The target is a cytosolic protein from Streptococcus.

Target sequence: MVTGLDDAGRQGIDGVYYNPNGHPPYIISEAKYNKAKLGNTLSDGKQMSERWIDRRLENAVGEERIAAIQDAMEFGDVQSHLFNIKQDGRIIVNQLDEMAKKMK

Starting minibinder sequence: SKEEKLANVQEQIKQTRKKLAAAGKSKKKKKEAEKRLRNLAEMAMALWVYINFGFITPLIDNASPETHALLQ

All structures and effects on binding described here are computed predictions, not measurements.

Briefly: what does the binder swap D61K do to binding?

Prediction: It improves binding. In the binder's loop, Asp61 makes a backbone-to-backbone hydrogen bond with target Ala60. Lys61 keeps that bond and also rests against target Ala60 and Val61, probably because its longer hydrocarbon stem suits these nonpolar residues better than a short carboxylate does. This variant becomes the reference, the running best on which further swaps are made and judged.

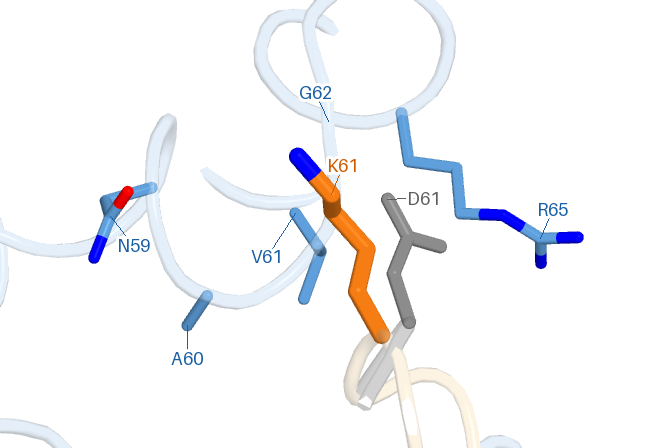
D61K near target Ala60 and Val61, with the old side chain gray, the new one orange and target residues blue. These views use one predicted model apiece and draw its polar contacts as dashes; only those that persist from model to model count as bonds in the text.

How does M45F alter the way the binder recognises the target?

Prediction: Recognition becomes far worse. Met45, on the binder's second helix, lies against target Asp14, Ser29, Glu30, Ala31 and Phe83. Phe45 retains only Ser29 and Phe83 from that patch and adds target Tyr17, while binder Val49 loses target Ile27. A rigid ring apparently cannot follow a surface that flexible methionine fits, and Met45 stays.

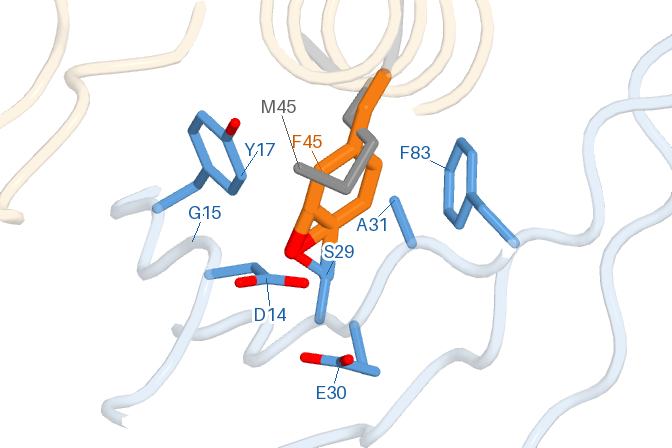
M45F among target Asp14, Tyr17, Ser29, Glu30, Ala31 and Phe83.

Consider I60A. Does it raise, lower, or preserve binding to the target?

Prediction: It preserves binding. Ile60 in the binder's loop touches target Asp14 and Ala60, whereas the smaller alanine settles against target Gly15 and Val16. The exchange seems roughly even, suggesting that bulk is not essential here. The reference is unchanged.

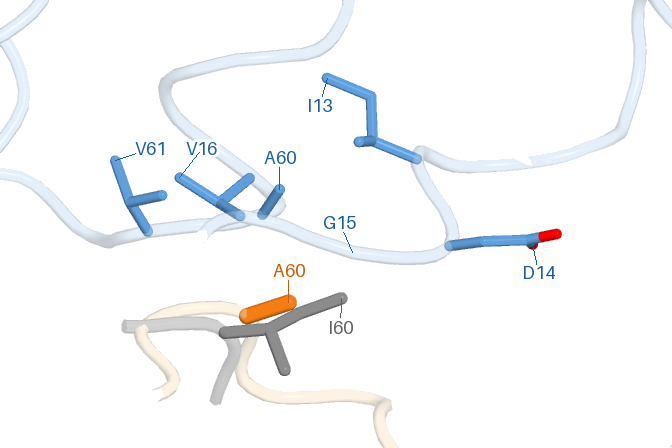
I60A beside target Asp14, Gly15, Val16 and Ala60.

Is the variant with Q10F and F55R worth synthesizing if my goal is tighter binding?

Prediction: Probably not; binding looks unchanged. On the binder's first helix, Phe10 keeps glutamine's contact with target Ile91 but gives up its hydrogen bond to the backbone of target Gly89. In the loop, Phe55 leans on target Pro20, while Arg55 only grazes target Asn19 and Pro20. The swaps could each be neutral or could cancel out, and neither is kept.

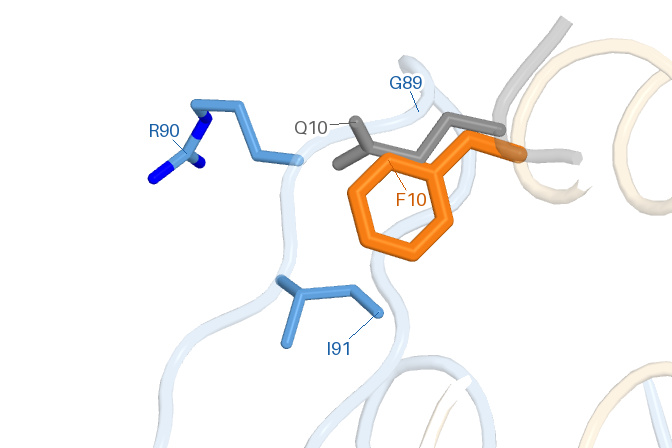
Q10F beside target Gly89, Arg90 and Ile91.

Would L6M together with K31A strengthen how the binder grips the target?

Prediction: Yes, the pair strengthens binding. On the binder's first helix, Leu6 hardly reaches target Ile91, whereas the longer Met6 lies against it. Binder Arg17 also gains a hydrogen bond to the backbone of target Ile85. Position 31, on the second helix, has no lasting target contact as lysine or alanine, though alanine may favor the helix. The credit cannot be divided, and both swaps enter the reference.

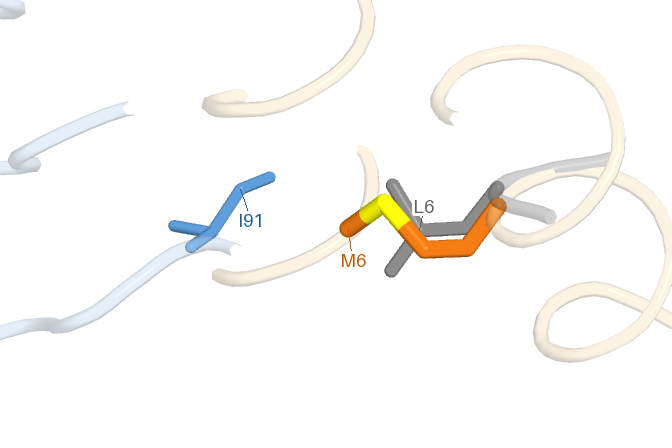
L6M next to target Ile91.

Would you expect Q10Y to help this binder engage the target?

Prediction: No, it should hinder engagement. Binder Tyr10 meets target Ile91 but loses glutamine's hydrogen bond to target Gly89. Binder Met6 also loses Ile91, and binder Ile13 loses Gly89, so the ring may be displacing its neighbours. The earlier phenylalanine showed no net cost, but it came with F55R and before Met6 was present. Gln10 stays.

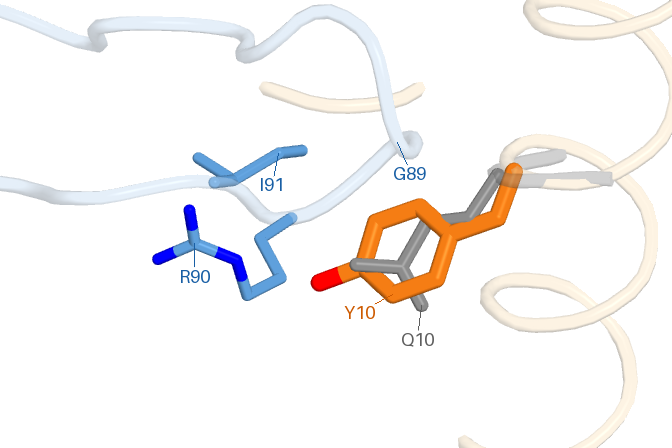
Q10Y beside target Gly89, Arg90 and Ile91.

Briefly: what does A46L do to binding?

Prediction: It has essentially no effect. Ala46, on the binder's second helix, rests against target Tyr17, and Leu46 does the same. The extra hydrocarbon finds no new partner, which may be why it adds nothing. The reference keeps alanine.

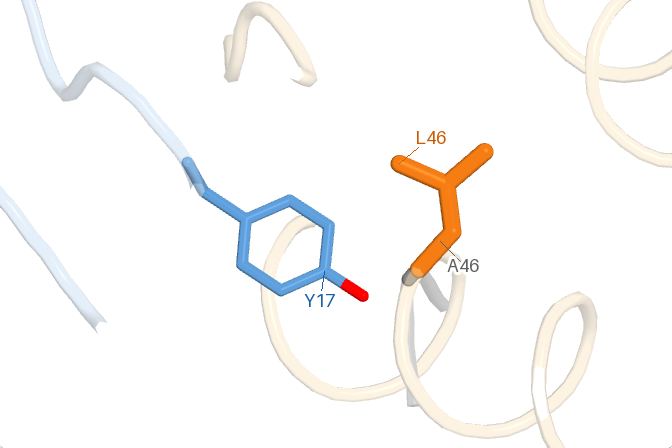
A46L next to target Tyr17.

How do R38V and A46I together alter the way the binder recognises the target?

Prediction: Recognition worsens sharply. On the binder's second helix, Arg38 reaches target Leu5, but the short Val38 has no stable partner, and Ile46 only brushes target Tyr17. Binder Arg17 also loses target Tyr33 and its hydrogen bond to target Asn34. Both new residues branch close to the backbone, which helices tend to dislike, so either could contribute. Neither is kept.

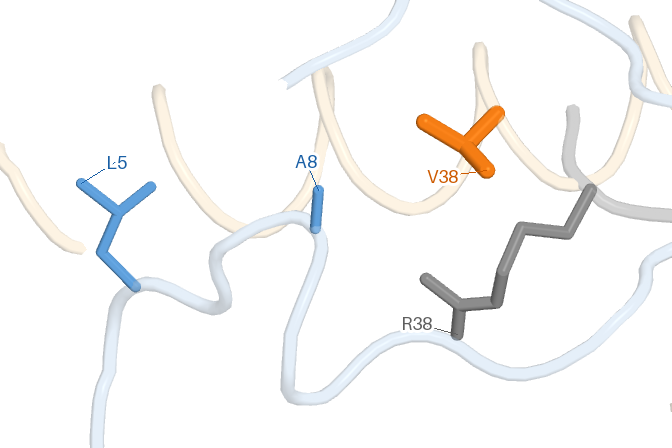
R38V near target Leu5 and Ala8.

Consider K14R with K61D. Does the pair raise, lower, or preserve binding to the target?

Prediction: It lowers binding. On the binder's first helix, Arg14 keeps lysine's contact with target Asp88 and adds a hydrogen bond to its backbone. In the loop, Asp61 loses lysine's hold on target Ala60 and Val61. Undoing the favorable D61K swap is a likely cause, although K14R is not tested alone. The reference keeps both lysines.

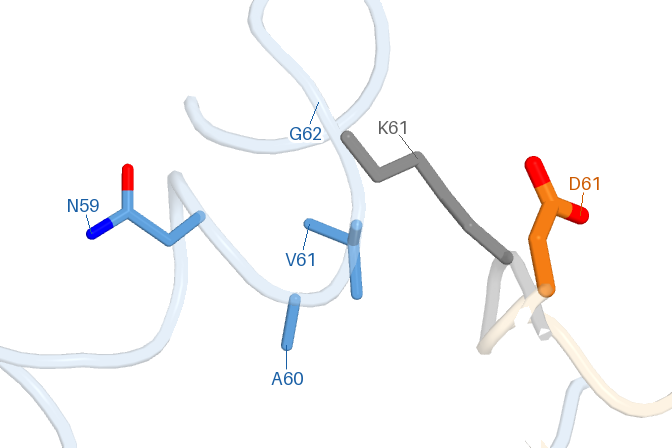
K61D beside target Asn59, Ala60, Val61 and Gly62.

Is the E34D variant worth synthesizing if my goal is tighter binding?

Prediction: No, it probably binds worse. Glu34, on the binder's second helix, touches target Leu5, whereas Asp34 merely skims target Tyr33 and Asn34. Binder Arg17 loses its hydrogen bond to that asparagine. With the charge unchanged, shorter reach or aspartate's weaker preference for helices may be responsible. Glu34 stays.

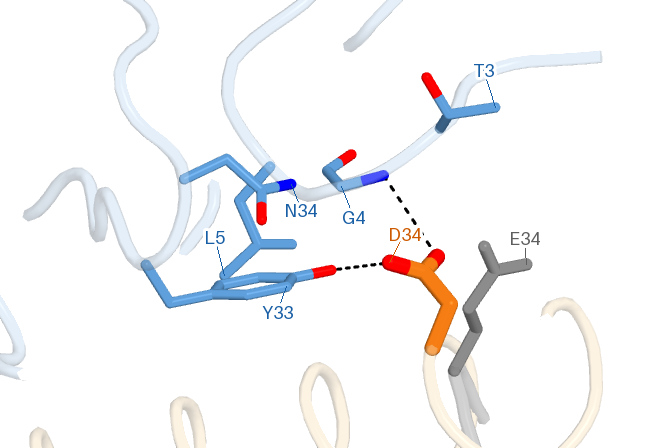
E34D near target Leu5, Tyr33 and Asn34.

Would P58M together with K61M strengthen how the binder grips the target?

Prediction: No, the pair weakens the grip. In the binder's loop, Met58 touches target Tyr17 as proline does, and Met61 keeps the backbone bond to target Ala60 and the contact with target Val61. These local contacts do not explain the decline. Losing proline's rigidity or lysine's charge might matter, as might the lost hydrogen bond from binder Arg17 to target Asn34. Both swaps are dropped.

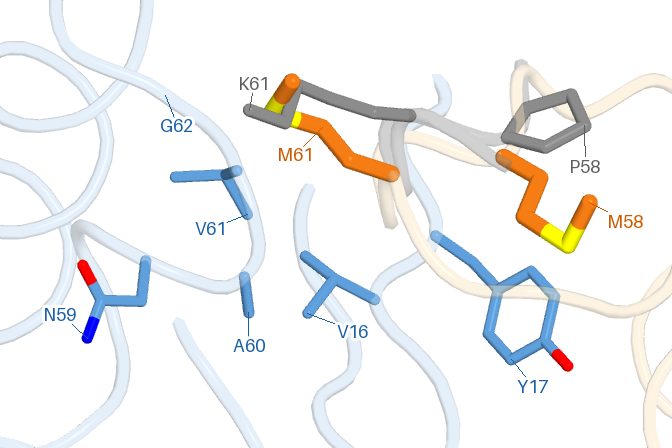
P58M and K61M with target Val16, Tyr17, Ala60 and Val61.

Would you expect L37F to help this binder engage the target?

Prediction: No, engagement should suffer. Leu37, on the binder's second helix, contacts target Val2 and Tyr33, and its backbone hydrogen-bonds to that tyrosine. Phe37 retains only the packing against Tyr33. Binder Arg17 also loses Tyr33 and its hydrogen bonds to target Asn34 and Ile85, suggesting that the ring crowds this corner. Leu37 stays.

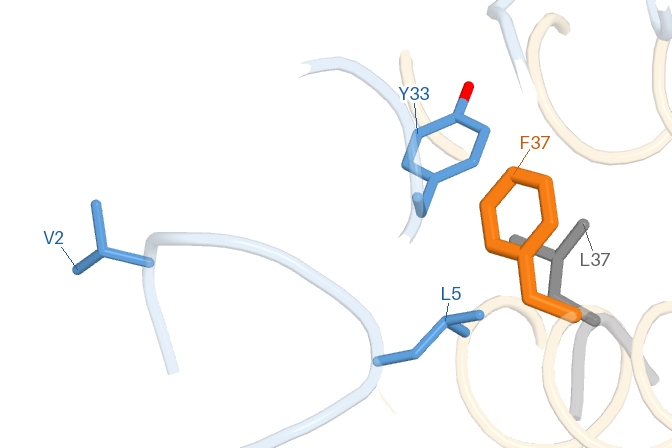
L37F among target Val2, Leu5 and Tyr33.

Briefly: what does A46G do to binding?

Prediction: It makes no real difference. Binder Gly46 lacks the methyl group that alanine sets against target Tyr17, but its backbone hydrogen-bonds to the same residue. Together with A46L, this suggests that side-chain packing here contributes little. Ala46 remains in the reference.

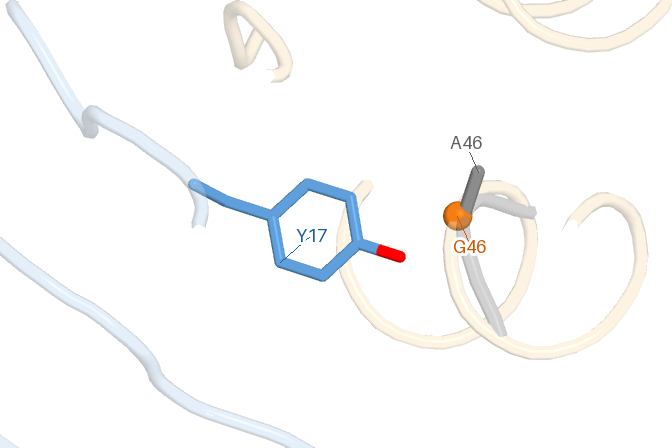
A46G next to target Tyr17.

How does L59W alter the way the binder recognises the target?

Prediction: Recognition is about the same. At this position in the binder's loop, both residues pair with the backbone of target Val16 and contact target Val16, Tyr17, Tyr18 and Arg65. Tryptophan trades target Tyr26 and Val61 for Ile69 and a hydrogen bond from its own backbone to Arg65. Gains and losses appear to balance, and Leu59 stays.

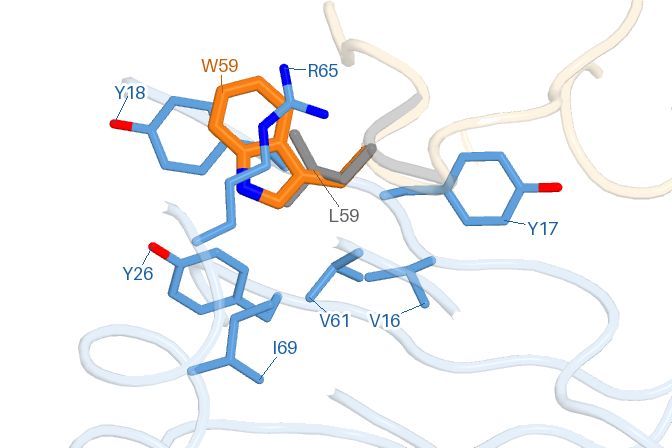
L59W among target Val16, Tyr17, Tyr18, Tyr26, Val61, Arg65 and Ile69.

Consider F55V. Does it raise, lower, or preserve binding to the target?

Prediction: It raises binding. Phe55 in the binder's loop rests on target Pro20, while Val55 scarcely meets target Asn19 and Pro20, so the contacts do not account for the gain. A compact, branched residue may suit the loop's shape better. Val55 joins the reference.

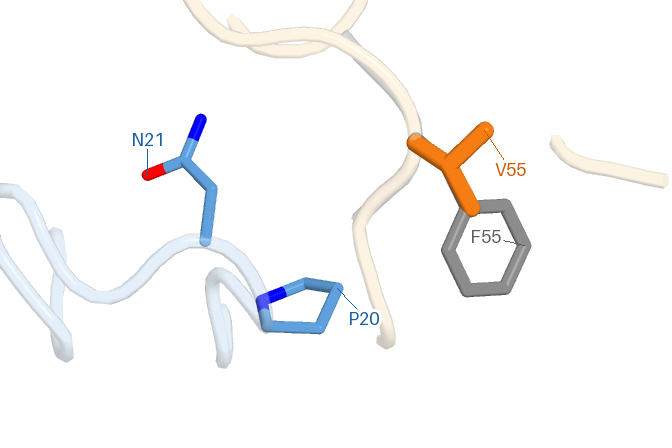
F55V near target Pro20 and Asn21.

Is the Q10T variant worth synthesizing if my goal is tighter binding?

Prediction: No, it is likely to bind worse. Binder Thr10 still touches target Gly89 but makes no hydrogen bond to its backbone, presumably because it is too short. Farther away, binder Ile60 loses target Gly15 and Val16. The reference keeps Gln10.

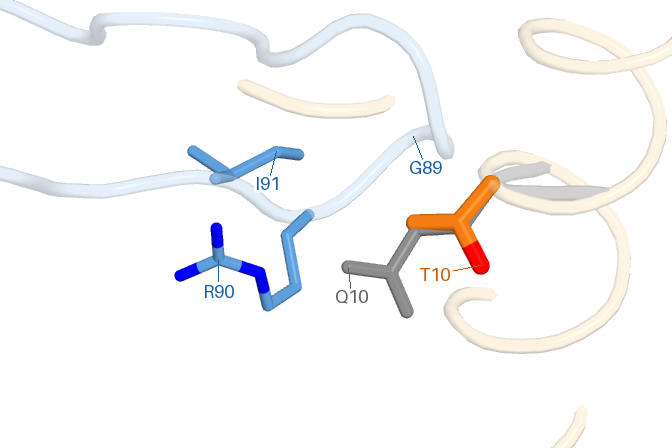
Q10T beside target Gly89, Arg90 and Ile91.

Would A46W together with P58M strengthen how the binder grips the target?

Prediction: No, the grip becomes much weaker. Binder Trp46 keeps alanine's contact with target Tyr17 and adds target Gly15, but Met58 only glances off Tyr17, where proline sits firmly. On the first helix, Ile13 loses target Ile85, and Arg17 loses target Tyr33 and Asn34. Two larger residues around one tyrosine may shift the whole binder, though neither can be blamed alone. Neither is kept.

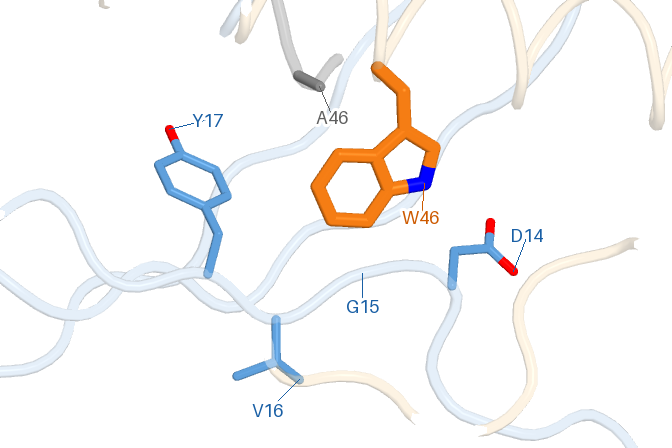
A46W beside target Asp14, Gly15, Val16 and Tyr17.

Would you expect K14Q with I60N to help this binder engage the target?

Prediction: No, the pair should hinder engagement. Binder Gln14 still touches target Asp88 but lacks lysine's complementary charge. Binder Asn60 keeps isoleucine's contacts with target Gly15 and Val16 and adds hydrogen bonds to the target backbone at Asp14 and Val16. Meanwhile, binder Arg17 loses its bonds to target Asn34 and Gln87, and binder Leu59 loses target Tyr17. The new bonds apparently do not repay these losses, and both swaps are dropped.

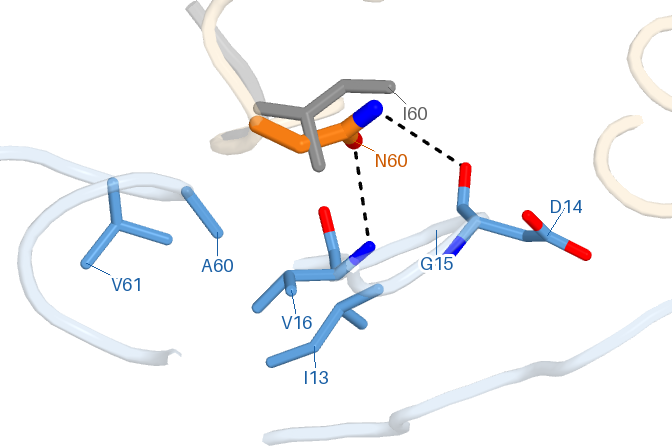
I60N beside target Asp14, Gly15 and Val16.

Which variant ranks best overall?

Prediction: The one carrying L6M, K31A, F55V and D61K. It ranks far above the starting design, and its interface is modelled with confidence.

Final sequence: SKEEKMANVQEQIKQTRKKLAAAGKSKKKKAEAEKRLRNLAEMAMALWVYINFGVITPLIKNASPETHALLQ

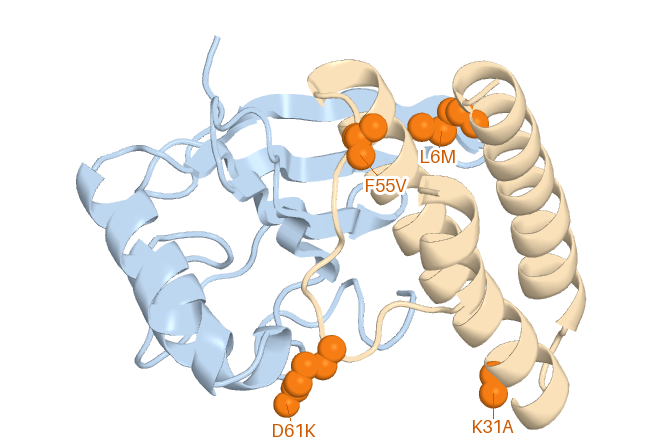
The final complex, with the target pale blue, the binder pale orange and the side chains changed by L6M, K31A, F55V and D61K as orange spheres.

What does this target want from a binder?

On the binder's first helix, the predictions favor side chains with reach: Met6 (tested only with Ala31) against target Ile91, Gln10 bonded to target Gly89, and Arg17 bonded to target Asn34, Ile85 and Gln87. Arg17 is never swapped, but it loses contacts in many lower-ranked variants.

On the second helix, they favor glutamate over aspartate at 34, leucine at 37 against target Tyr33, and flexible methionine at 45 across the target's strands. Binder Trp48, Val49 and Phe53 cover a largely nonpolar surface that includes target Ile27 and Phe83, though no alternatives are tested. Position 46 accepts glycine, alanine or leucine.

In the loop, they favor backbone pairing of binder Thr57, Leu59 and Lys61 with target Tyr18, Val16 and Ala60, respectively. Valine is preferred to phenylalanine at 55 and lysine to aspartate at 61, while 59 tolerates tryptophan and 60 tolerates alanine.

The predictions argue against phenylalanine at binder position 37 and especially 45, and against tyrosine or threonine at 10. They also disfavor P58M with K61M, K14Q with I60N and, more strongly, R38V with A46I and A46W with P58M, without showing which swap in each pair is responsible.